Biochemist: This site, on a secreted protein from Actinomycetes, sets tyrosine rings on strands beside loops rich in aspartate, serine and glycine. How does a nanobody cover the rings while satisfying the polar groups next door?

The target sequence is: MSTLRRTLATTTAVLAAGAAVLVNASPALASTPASCSSVRQIGTTRVLTVGGMEAASVKQYYGCSANYAYIYVWEQYRNTHSNWDLYVHVIDHSDSGTDYGVGQATKTTRSELWGAPAPTWMHCTHVTGYLNGTGGSTSTVC

The starting nanobody is: DVQLQASGGGSVQAGGSLRLSCVASQNIVSTYAMGWYRQVPGSQRERVALIIGEYPIYAGSVEGRFTISRDNAKNSIYLQMNNLKPEDSAVYYCRALDYGDYWGQGTQVTVSS

Structure prediction before any mutation:
């Protein structure tokens, strides 16, 4: 099974057998990182804007005693671009010069990317993510 | 797996220039995010520059003075450092960034006033 296997992570709206349809909170069906099947978002989502277009969501997750960087590339960006470069990492505020939990893909068509498990769960952390040259950071969580 | 060889450090007067080089043992420079980091003894390591695909990203303290580049044919990245200041003195490290995370050996840069 590829990393595209998803777990349903969000609030169910009223309907359909076997599938929840969420009008305003319909993220891509959640996947999990390879090293942990049970993660939850911590902190805020950072939306990246590229050329006036809201293009990607950057998030921090926690699970299995690890922090994870995550980026999702929105369909509107994917529908207007043939490929993109992605880079995500965890900033550990006690050792901020080292990029923890790195994930990267170049000239990719991936809709999402997970970073490696960062052994930073006991520290204040945030995630930084880039879509091409545009970056942004999530809120710090302690 | 991947070995990185950094070179080009040395001593220079303030206002001078140096060019650091980092060559990888495998053909990875075209596909990995690559970066330069620096460290002064007793301090945390500082990220100086990244190149992600075609997109360079710089620390604010070096923007406009330093330029990261890659040469895929030589499987190398470079850091051109202009208008050097004493606070740029540090050991500089190159790094190939992926799920497996690879570092080069350091090269010393010393800028005297």
């Amino acid at each position: 099974m590829s990393t595209l296997r998803r777990t349903l992570a969000t609030t169910t709206a009223v309907l359909a057998a076997g599938a929840a349809v969420l009008v305003n909170a319909s993220p891509a069906l959640a996947s999990t990182p390879a090293s942990c099947s049970s993660v939850r978002q911590i902190g805020t989502t950072r939306v990246l804007t590229v050329g006036g277009m809201e293009a990607a969501s950057v998030k921090q997750y926690y699970g299995c005693s690890a922090n994870y960087a995550y980026i999702y590339v929105w369909e509107q960006y994917r529908n207007t671009h043939s490929n993109w470069d992605l880079y995500v990492h965890v900033i550990d505020h006690s050792d901020s010069g080292t990029d923890y939990g790195v994930g990267q893909a170049t000239k990719t068509t991936r809709s999402e990317l997970w970073g490696a498990p960062a052994p930073t769960w006991m520290h204040c952390t945030h995630v930084t993510g880039y879509l091409n040259g545009t970056g942004g950071s999530t809120s710090t969580v302690c | 797996d991947v070995q990185l060889q950094a070179s080009g450090g040395g001593s220079v007067q303030a206002g001078g220039s140096l060019r650091l080089s980092c060559v990888a043992s495998q053909n990875i420079v075209s596909t990995y995010a690559m970066g330069w980091y620096r460290q002064v003894p007793g301090s945390q390591r500082e990220r100086v520059a990244l190149i992600i695909g075609e997109y360079p990203i710089y620390a604010g303290s070096v923007e406009g003075r330093f330029t990261i580049s890659r040469d895929n044919a030589k499987n190398s990245i470079y850091l051109q450092m202009n208008n050097l200041k004493p606070e740029d003195s540090a050991v500089y490290y190159c790094r190939a960034l992926d799920y497996g995370d690879y570092w080069g050996q350091g090269t010393q840069v010393t800028v005297s006033s």

Structural biologist: The structures and the effect of every substitution come from computational prediction, not measurement. Numbering runs sequentially along each chain, without an antibody scheme. At the start, binder Ala33, Leu50, Ile52 and Leu97 gather around target Tyr87, while the binder's framework residues Tyr37 and Arg47 make polar contacts with target Asp99.

Biochemist: What does S30N/T31I/L97G do to that parent sequence?

Structural biologist: The predicted effect is strongly negative. In the parent, binder Ser30 grazes target Thr106, Thr31 makes a backbone hydrogen bond to it, and Leu97 in CDR3 rests on target Tyr87 and Val102. The variant has no reliable placement. Glycine may leave that hydrophobic patch uncovered, but the substitutions cannot be separated.

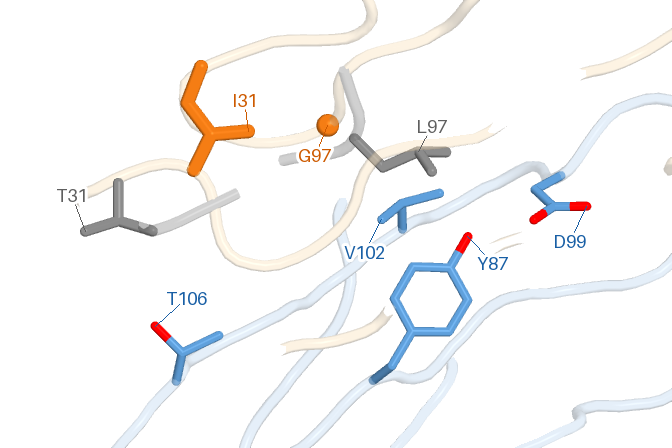
L97G and T31I laid onto the parent's pose, with old side chains gray, new ones orange, and target Tyr87, Asp99, Val102 and Thr106 blue. Only one of the repeated predictions is pictured each time, with dashes for its possible hydrogen bonds; the text follows the consensus of the predictions, so the two can differ.

Biochemist: How about I57Q/R95K/L97D?

Structural biologist: This step also has a large negative predicted effect. Binder Ile57 in CDR2 normally lies against target Tyr130 and Gly133, and Arg95 hydrogen-bonds to the backbone of target Asp99. No dependable complex emerges, so I can only infer that an aspartate at binder position 97 suits neither the hydrophobic patch nor the nearby acid.

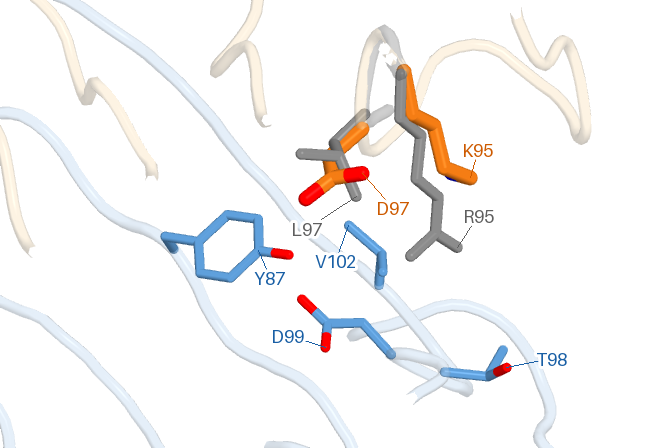
L97D and R95K superimposed on the parent's pose, near target Tyr87, Thr98, Asp99 and Val102.

Biochemist: And I57T/L97M?

Structural biologist: It is predicted to be strongly negative, and the new contacts are too uncertain to read. Threonine offers less hydrocarbon to target Tyr130, and methionine puts a longer, more flexible chain by target Tyr87. Either could matter. The starting design remains the parent sequence.

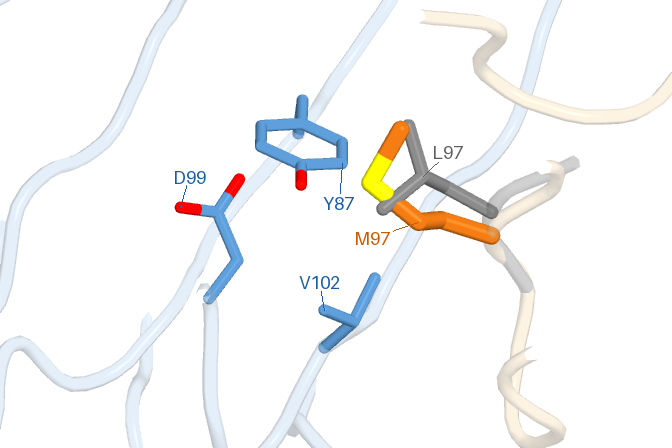
L97M beside target Tyr87, Asp99 and Val102.

Biochemist: What happens with Y55F?

Structural biologist: The predicted effect is positive, and the substitution is carried forward. This CDR2 ring lies against target Asn132 and Gly133 with or without its hydroxyl. Elsewhere, binder Tyr99 trades contact with target Pro117 for Gly115. These contacts do not clearly explain the gain.

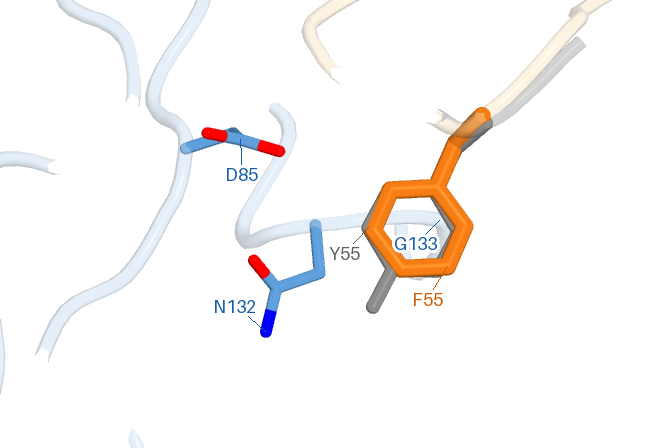
Y55F beside target Asp85, Asn132 and Gly133.

Biochemist: From that new parent, what does T31I/A33V/F55Y give?

Structural biologist: A strongly negative predicted effect, with no trustworthy pose. In the parent's CDR1, Thr31 now makes its backbone hydrogen bond to target Gln104, and Ala33 fits against target Tyr87 and Gln104. Valine might crowd that spot, though the step also replaces Thr31 and reverses the previous gain.

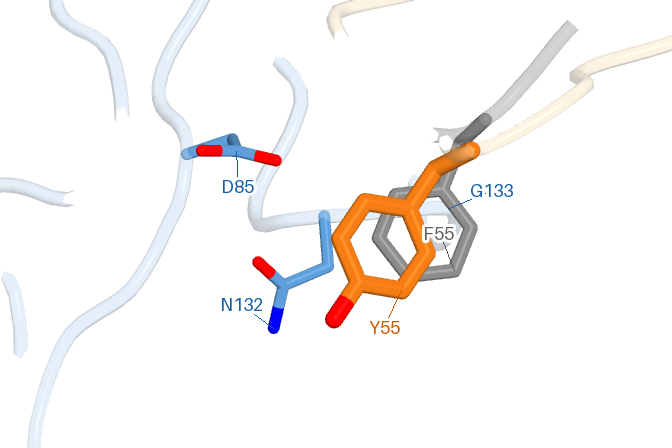
F55Y with target Asp85, Asn132 and Gly133.

Biochemist: How does Y32I/R95L fare?

Structural biologist: The computed effect is large and negative. Binder residue 32 only brushes target Gln104 in either form, while Leu95 gives up the arginine's hold on target Asp99 and finds no stable partner. The binder also loses the Thr31 bond to target Gln104, Leu97's contact with Val102 and Tyr99's with Gly115, suggesting a disturbance that spreads beyond the substituted positions.

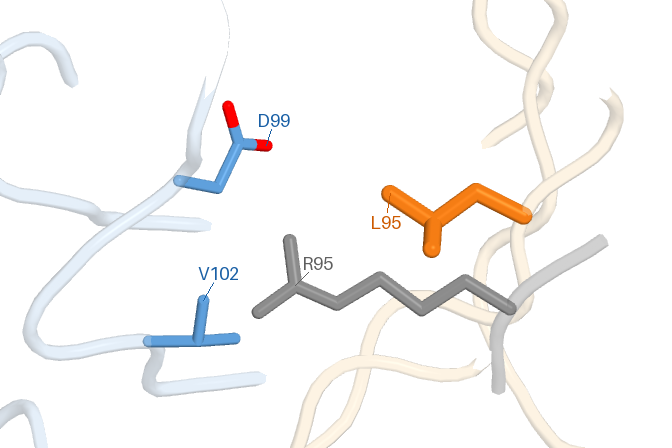
R95L near target Asp99 and Val102.

Biochemist: What about T31I/F55R/L97N?

Structural biologist: The prediction is strongly negative, and the nanobody cannot be placed with confidence. Binder Phe55, against target Asn132 and Gly133, becomes charged, and Leu97, against target Tyr87 and Val102, becomes polar. Poorer packing is a plausible cause, although the change at Thr31 could contribute.

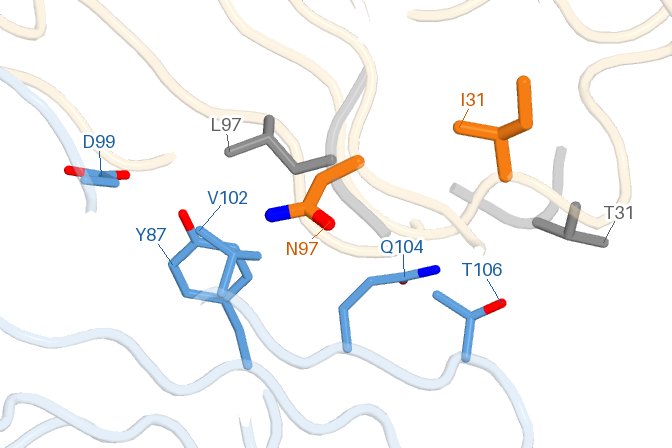
L97N and T31I laid onto the parent's pose, with target Tyr87, Val102, Gln104 and Thr106.

Biochemist: And if the step is Y32R/F55I?

Structural biologist: Its predicted effect is strongly negative too, so the Y55F design stays the parent. Binder Tyr32 has little contact with target Gln104 to lose, whereas isoleucine at 55 removes a flat ring from target Asn132 and Gly133. The ring may matter, but with no credible pose and an added arginine, that remains a guess.

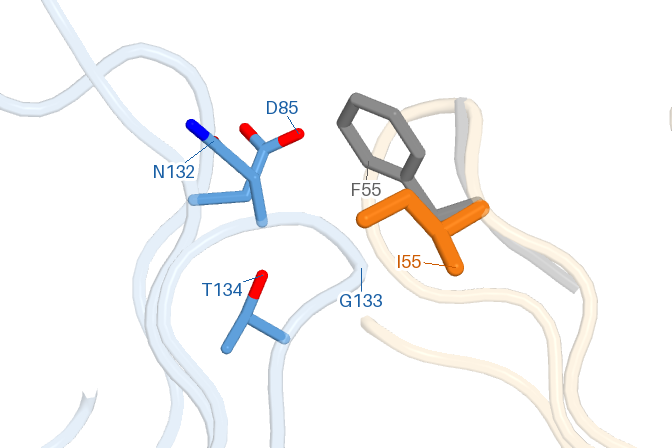
F55I overlaid on the parent's pose, beside target Asp85, Asn132, Gly133 and Thr134.

Biochemist: What comes of Y32N/L97P/D98S?

Structural biologist: A large positive predicted effect makes this the parent sequence. Binder Asn32 hydrogen-bonds to target Gln104, which the tyrosine only skimmed, and Ser98 keeps the aspartate's bond to that glutamine. Pro97 stays on target Tyr87 and touches Asp99 in place of Val102. In the binder's framework, Gln44 gains bonds to the backbone of target His93 and Ser96.

Proline may stiffen CDR3 while preserving a nonpolar surface, and shedding a negative charge may suit this acidic site, but no substitution can take sole credit. The binder's Thr31 and Arg95 hydrogen bonds disappear, as does Tyr99's contact with target Gly115, so those interactions look dispensable here.

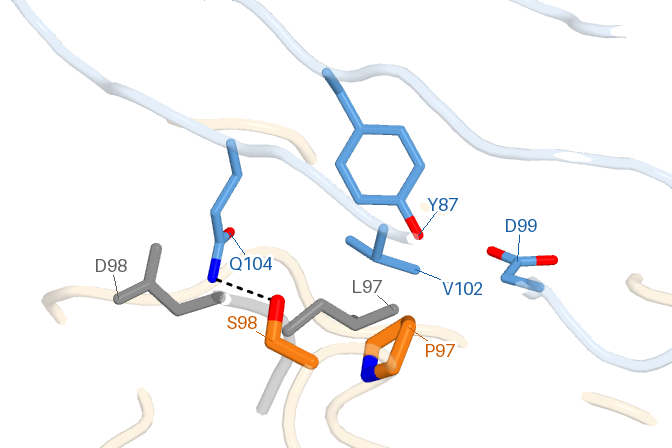
L97P and D98S with target Tyr87, Asp99, Val102 and Gln104.

Biochemist: Where does N32H/G53S/R95E lead?

Structural biologist: To a strongly negative predicted effect. Binder Ser53 gains a hydrogen bond to target Asp85, but His32 loses the one to Gln104. Arg95 was only grazing target Thr98, and Glu95 makes no lasting contact. Bonds from binder Tyr37 to target Asp99 and from Arg47 to target His89 also vanish. Perhaps the added negative charge unsettles the fit against the acidic loop.

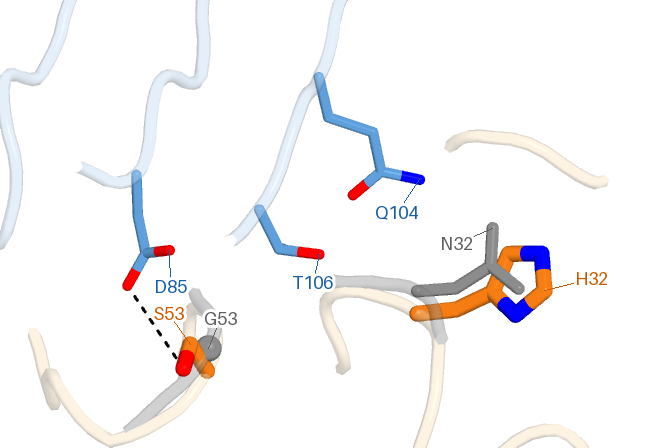
G53S and N32H with target Asp85, Gln104 and Thr106.

Biochemist: What is the result of F55Y/P97G?

Structural biologist: The modelled effect is negative by a wide margin. Binder Tyr55 still meets target Asn132 and Gly133 but drops the contact that Phe55 has with Asp85 in this parent. Gly97 hardly reaches target Tyr87, and the binder loses Gln44's bond to His93 and Ile57's contact with Gly133. I suspect the loss of proline's packing and rigidity, though this step does not isolate it.

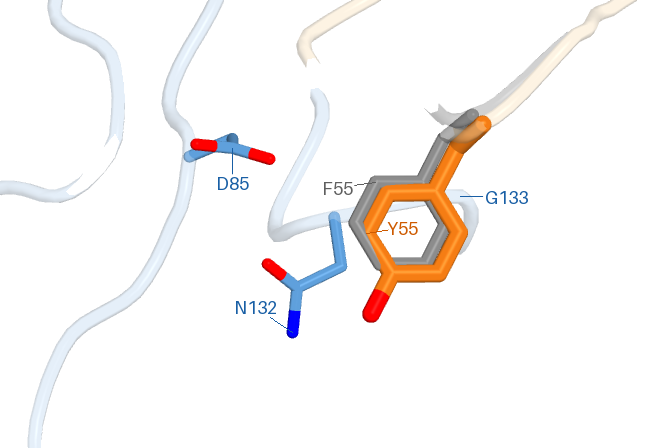
F55Y near target Asp85, Asn132 and Gly133.

Biochemist: What does N32D do on its own?

Structural biologist: The predicted effect is essentially neutral, and the parent keeps Asn32. Aspartate also hydrogen-bonds to target Gln104, although binder Pro97 slips away from target Asp99. A short hydrogen-bond acceptor seems sufficient here, charged or not.

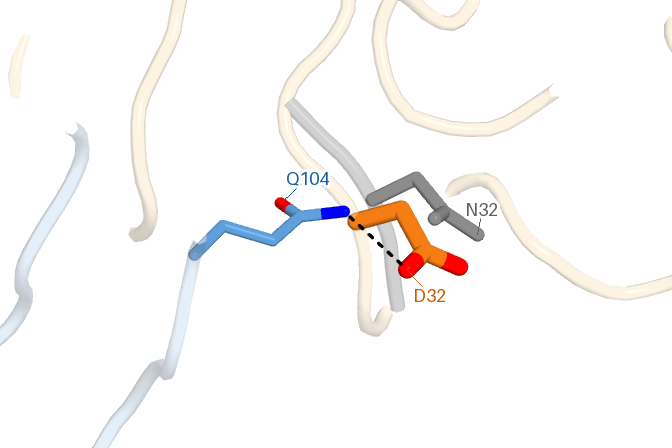
N32D beside target Gln104.

Biochemist: And G53S alone?

Structural biologist: It comes out negative in the prediction. Binder Gly53 only lightly touches target Asp85 and Thr106, while serine presses against Asp85 and hydrogen-bonds to it, so the contacts do not explain the loss. The CDR2 turn may need glycine's backbone freedom, or the bond may not repay the cost of displacing water from the aspartate.

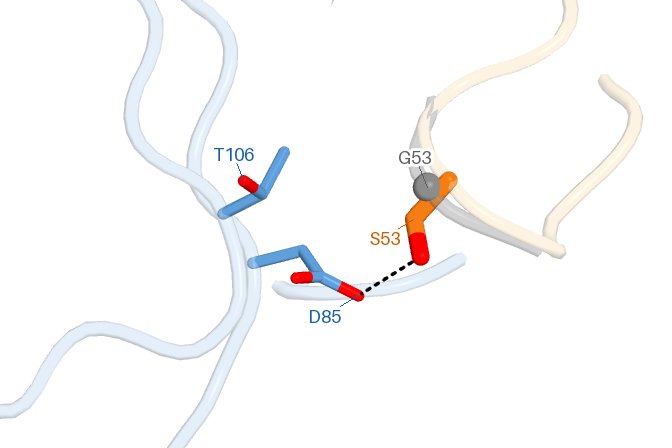
G53S beside target Asp85 and Thr106.

Biochemist: How does A33G compare with the parent?

Structural biologist: The predicted effect is strongly negative. The backbone hydrogen bond to target Gln104 survives, but the methyl group against target Tyr87 is gone. Binder Ile57 and Pro97 lose contact with target Gly133 and Asp99 respectively, and new contacts from binder Arg95 and Ser98 do not compensate. That methyl probably helps seat the nanobody on the ring.

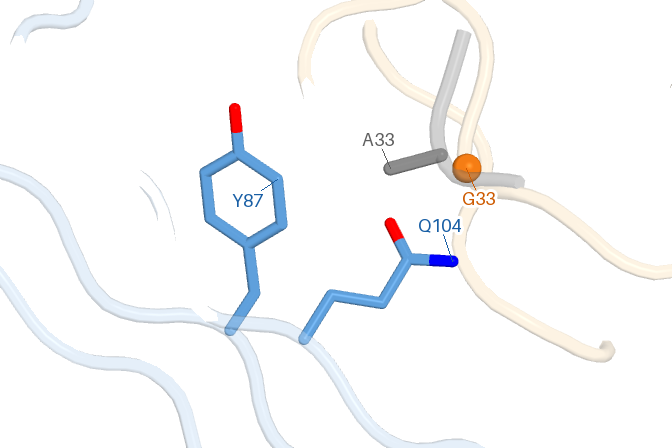
A33G with target Tyr87 and Gln104.

Biochemist: What follows from L50Y?

Structural biologist: A large negative effect is predicted, so Leu50 stays. Tyrosine keeps the leucine's contact with target Tyr87, reaches Tyr130 and hydrogen-bonds to Asp99. However, binder Arg47 abandons its bonds to target His89 and Tyr130 for the loop from Ser96 to Thr98, and binder Tyr37 leaves target Gly97. The larger ring apparently displaces interactions worth more than those it adds.

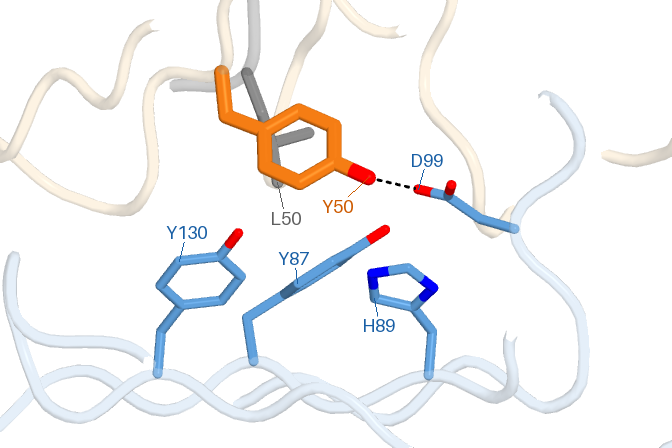
L50Y among target Tyr87, His89, Asp99 and Tyr130.

Biochemist: What about I52V/F55Y?

Structural biologist: The predicted effect is positive, and both substitutions are kept. Binder Val52 still rests on target Tyr87 but no longer reaches Tyr130. Tyr55 covers target Asp85, Asn132 and Gly133 as phenylalanine did, and binder Pro97 loses contact with target Asp99. The contacts offer no clear reason for the gain. Since phenylalanine was favored earlier, either valine outweighs a cost of tyrosine or the preference at 55 depends on its surroundings.

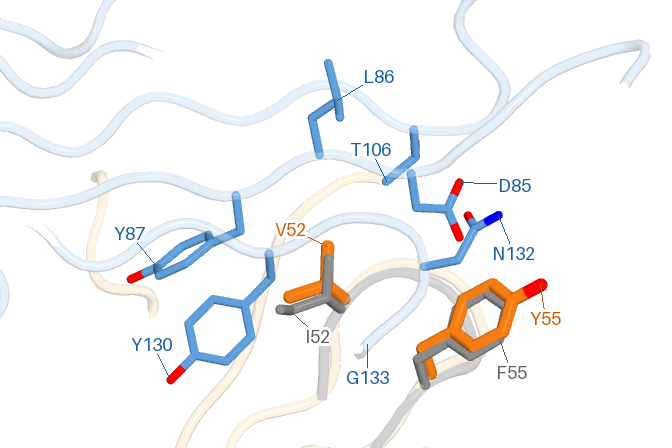
F55Y and I52V with target Asp85, Tyr87, Tyr130, Asn132 and Gly133.

Biochemist: Which design is best overall?

Structural biologist: That one, which differs from the start by Y32N/I52V/L97P/D98S, with position 55 back at tyrosine. The net predicted effect is strongly positive, and the interface is modelled with confidence.

Its sequence is: DVQLQASGGGSVQAGGSLRLSCVASQNIVSTNAMGWYRQVPGSQRERVALIVGEYPIYAGSVEGRFTISRDNAKNSIYLQMNNLKPEDSAVYYCRAPSYGDYWGQGTQVTVSS

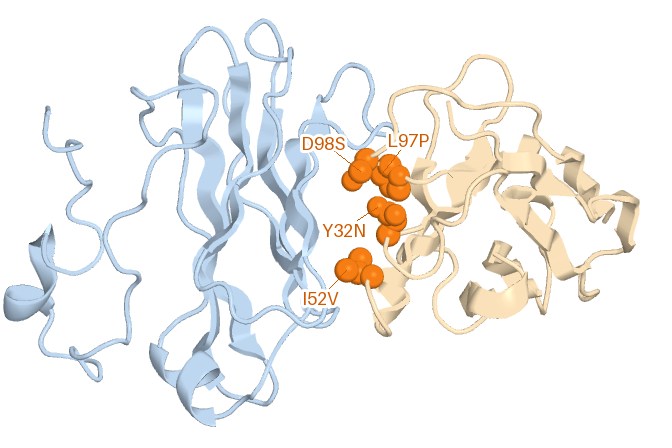
The whole final complex, with the target pale blue, the binder pale orange and side chains that differ from the start as orange spheres.

Biochemist: So what does this target want from a binder?

Structural biologist: The predictions favor compact nonpolar side chains around target Tyr87, supplied by binder Ala33, Leu50, Val52 and Pro97. Alongside them, they favor an aromatic ring at binder position 55 against target Asp85, Asn132 and Gly133, with Ile57 covering target Tyr130. Target Gln104 is served by short polar partners, asparagine or aspartate at binder position 32 and serine at 98.

The framework carries the other polar contacts in the model. Binder Gln44 and Arg45 hold the target loop from His93 to Thr98, with Arg45 forming a salt bridge to Asp95, while binder Tyr37 and Arg47 engage target Asp99. Those positions are never varied, so their importance is inferred from contacts alone.

The predictions argue most directly against glycine at binder position 33, tyrosine at 50 and serine at 53. Glycine or polar residues at 97, nonaromatic residues at 55, isoleucine at 31 and replacements for Arg95 also look unfavorable, though only in combined steps. Overall, they favor preserving the close fit around target Tyr87 over adding bulk or hydrogen bonds for their own sake.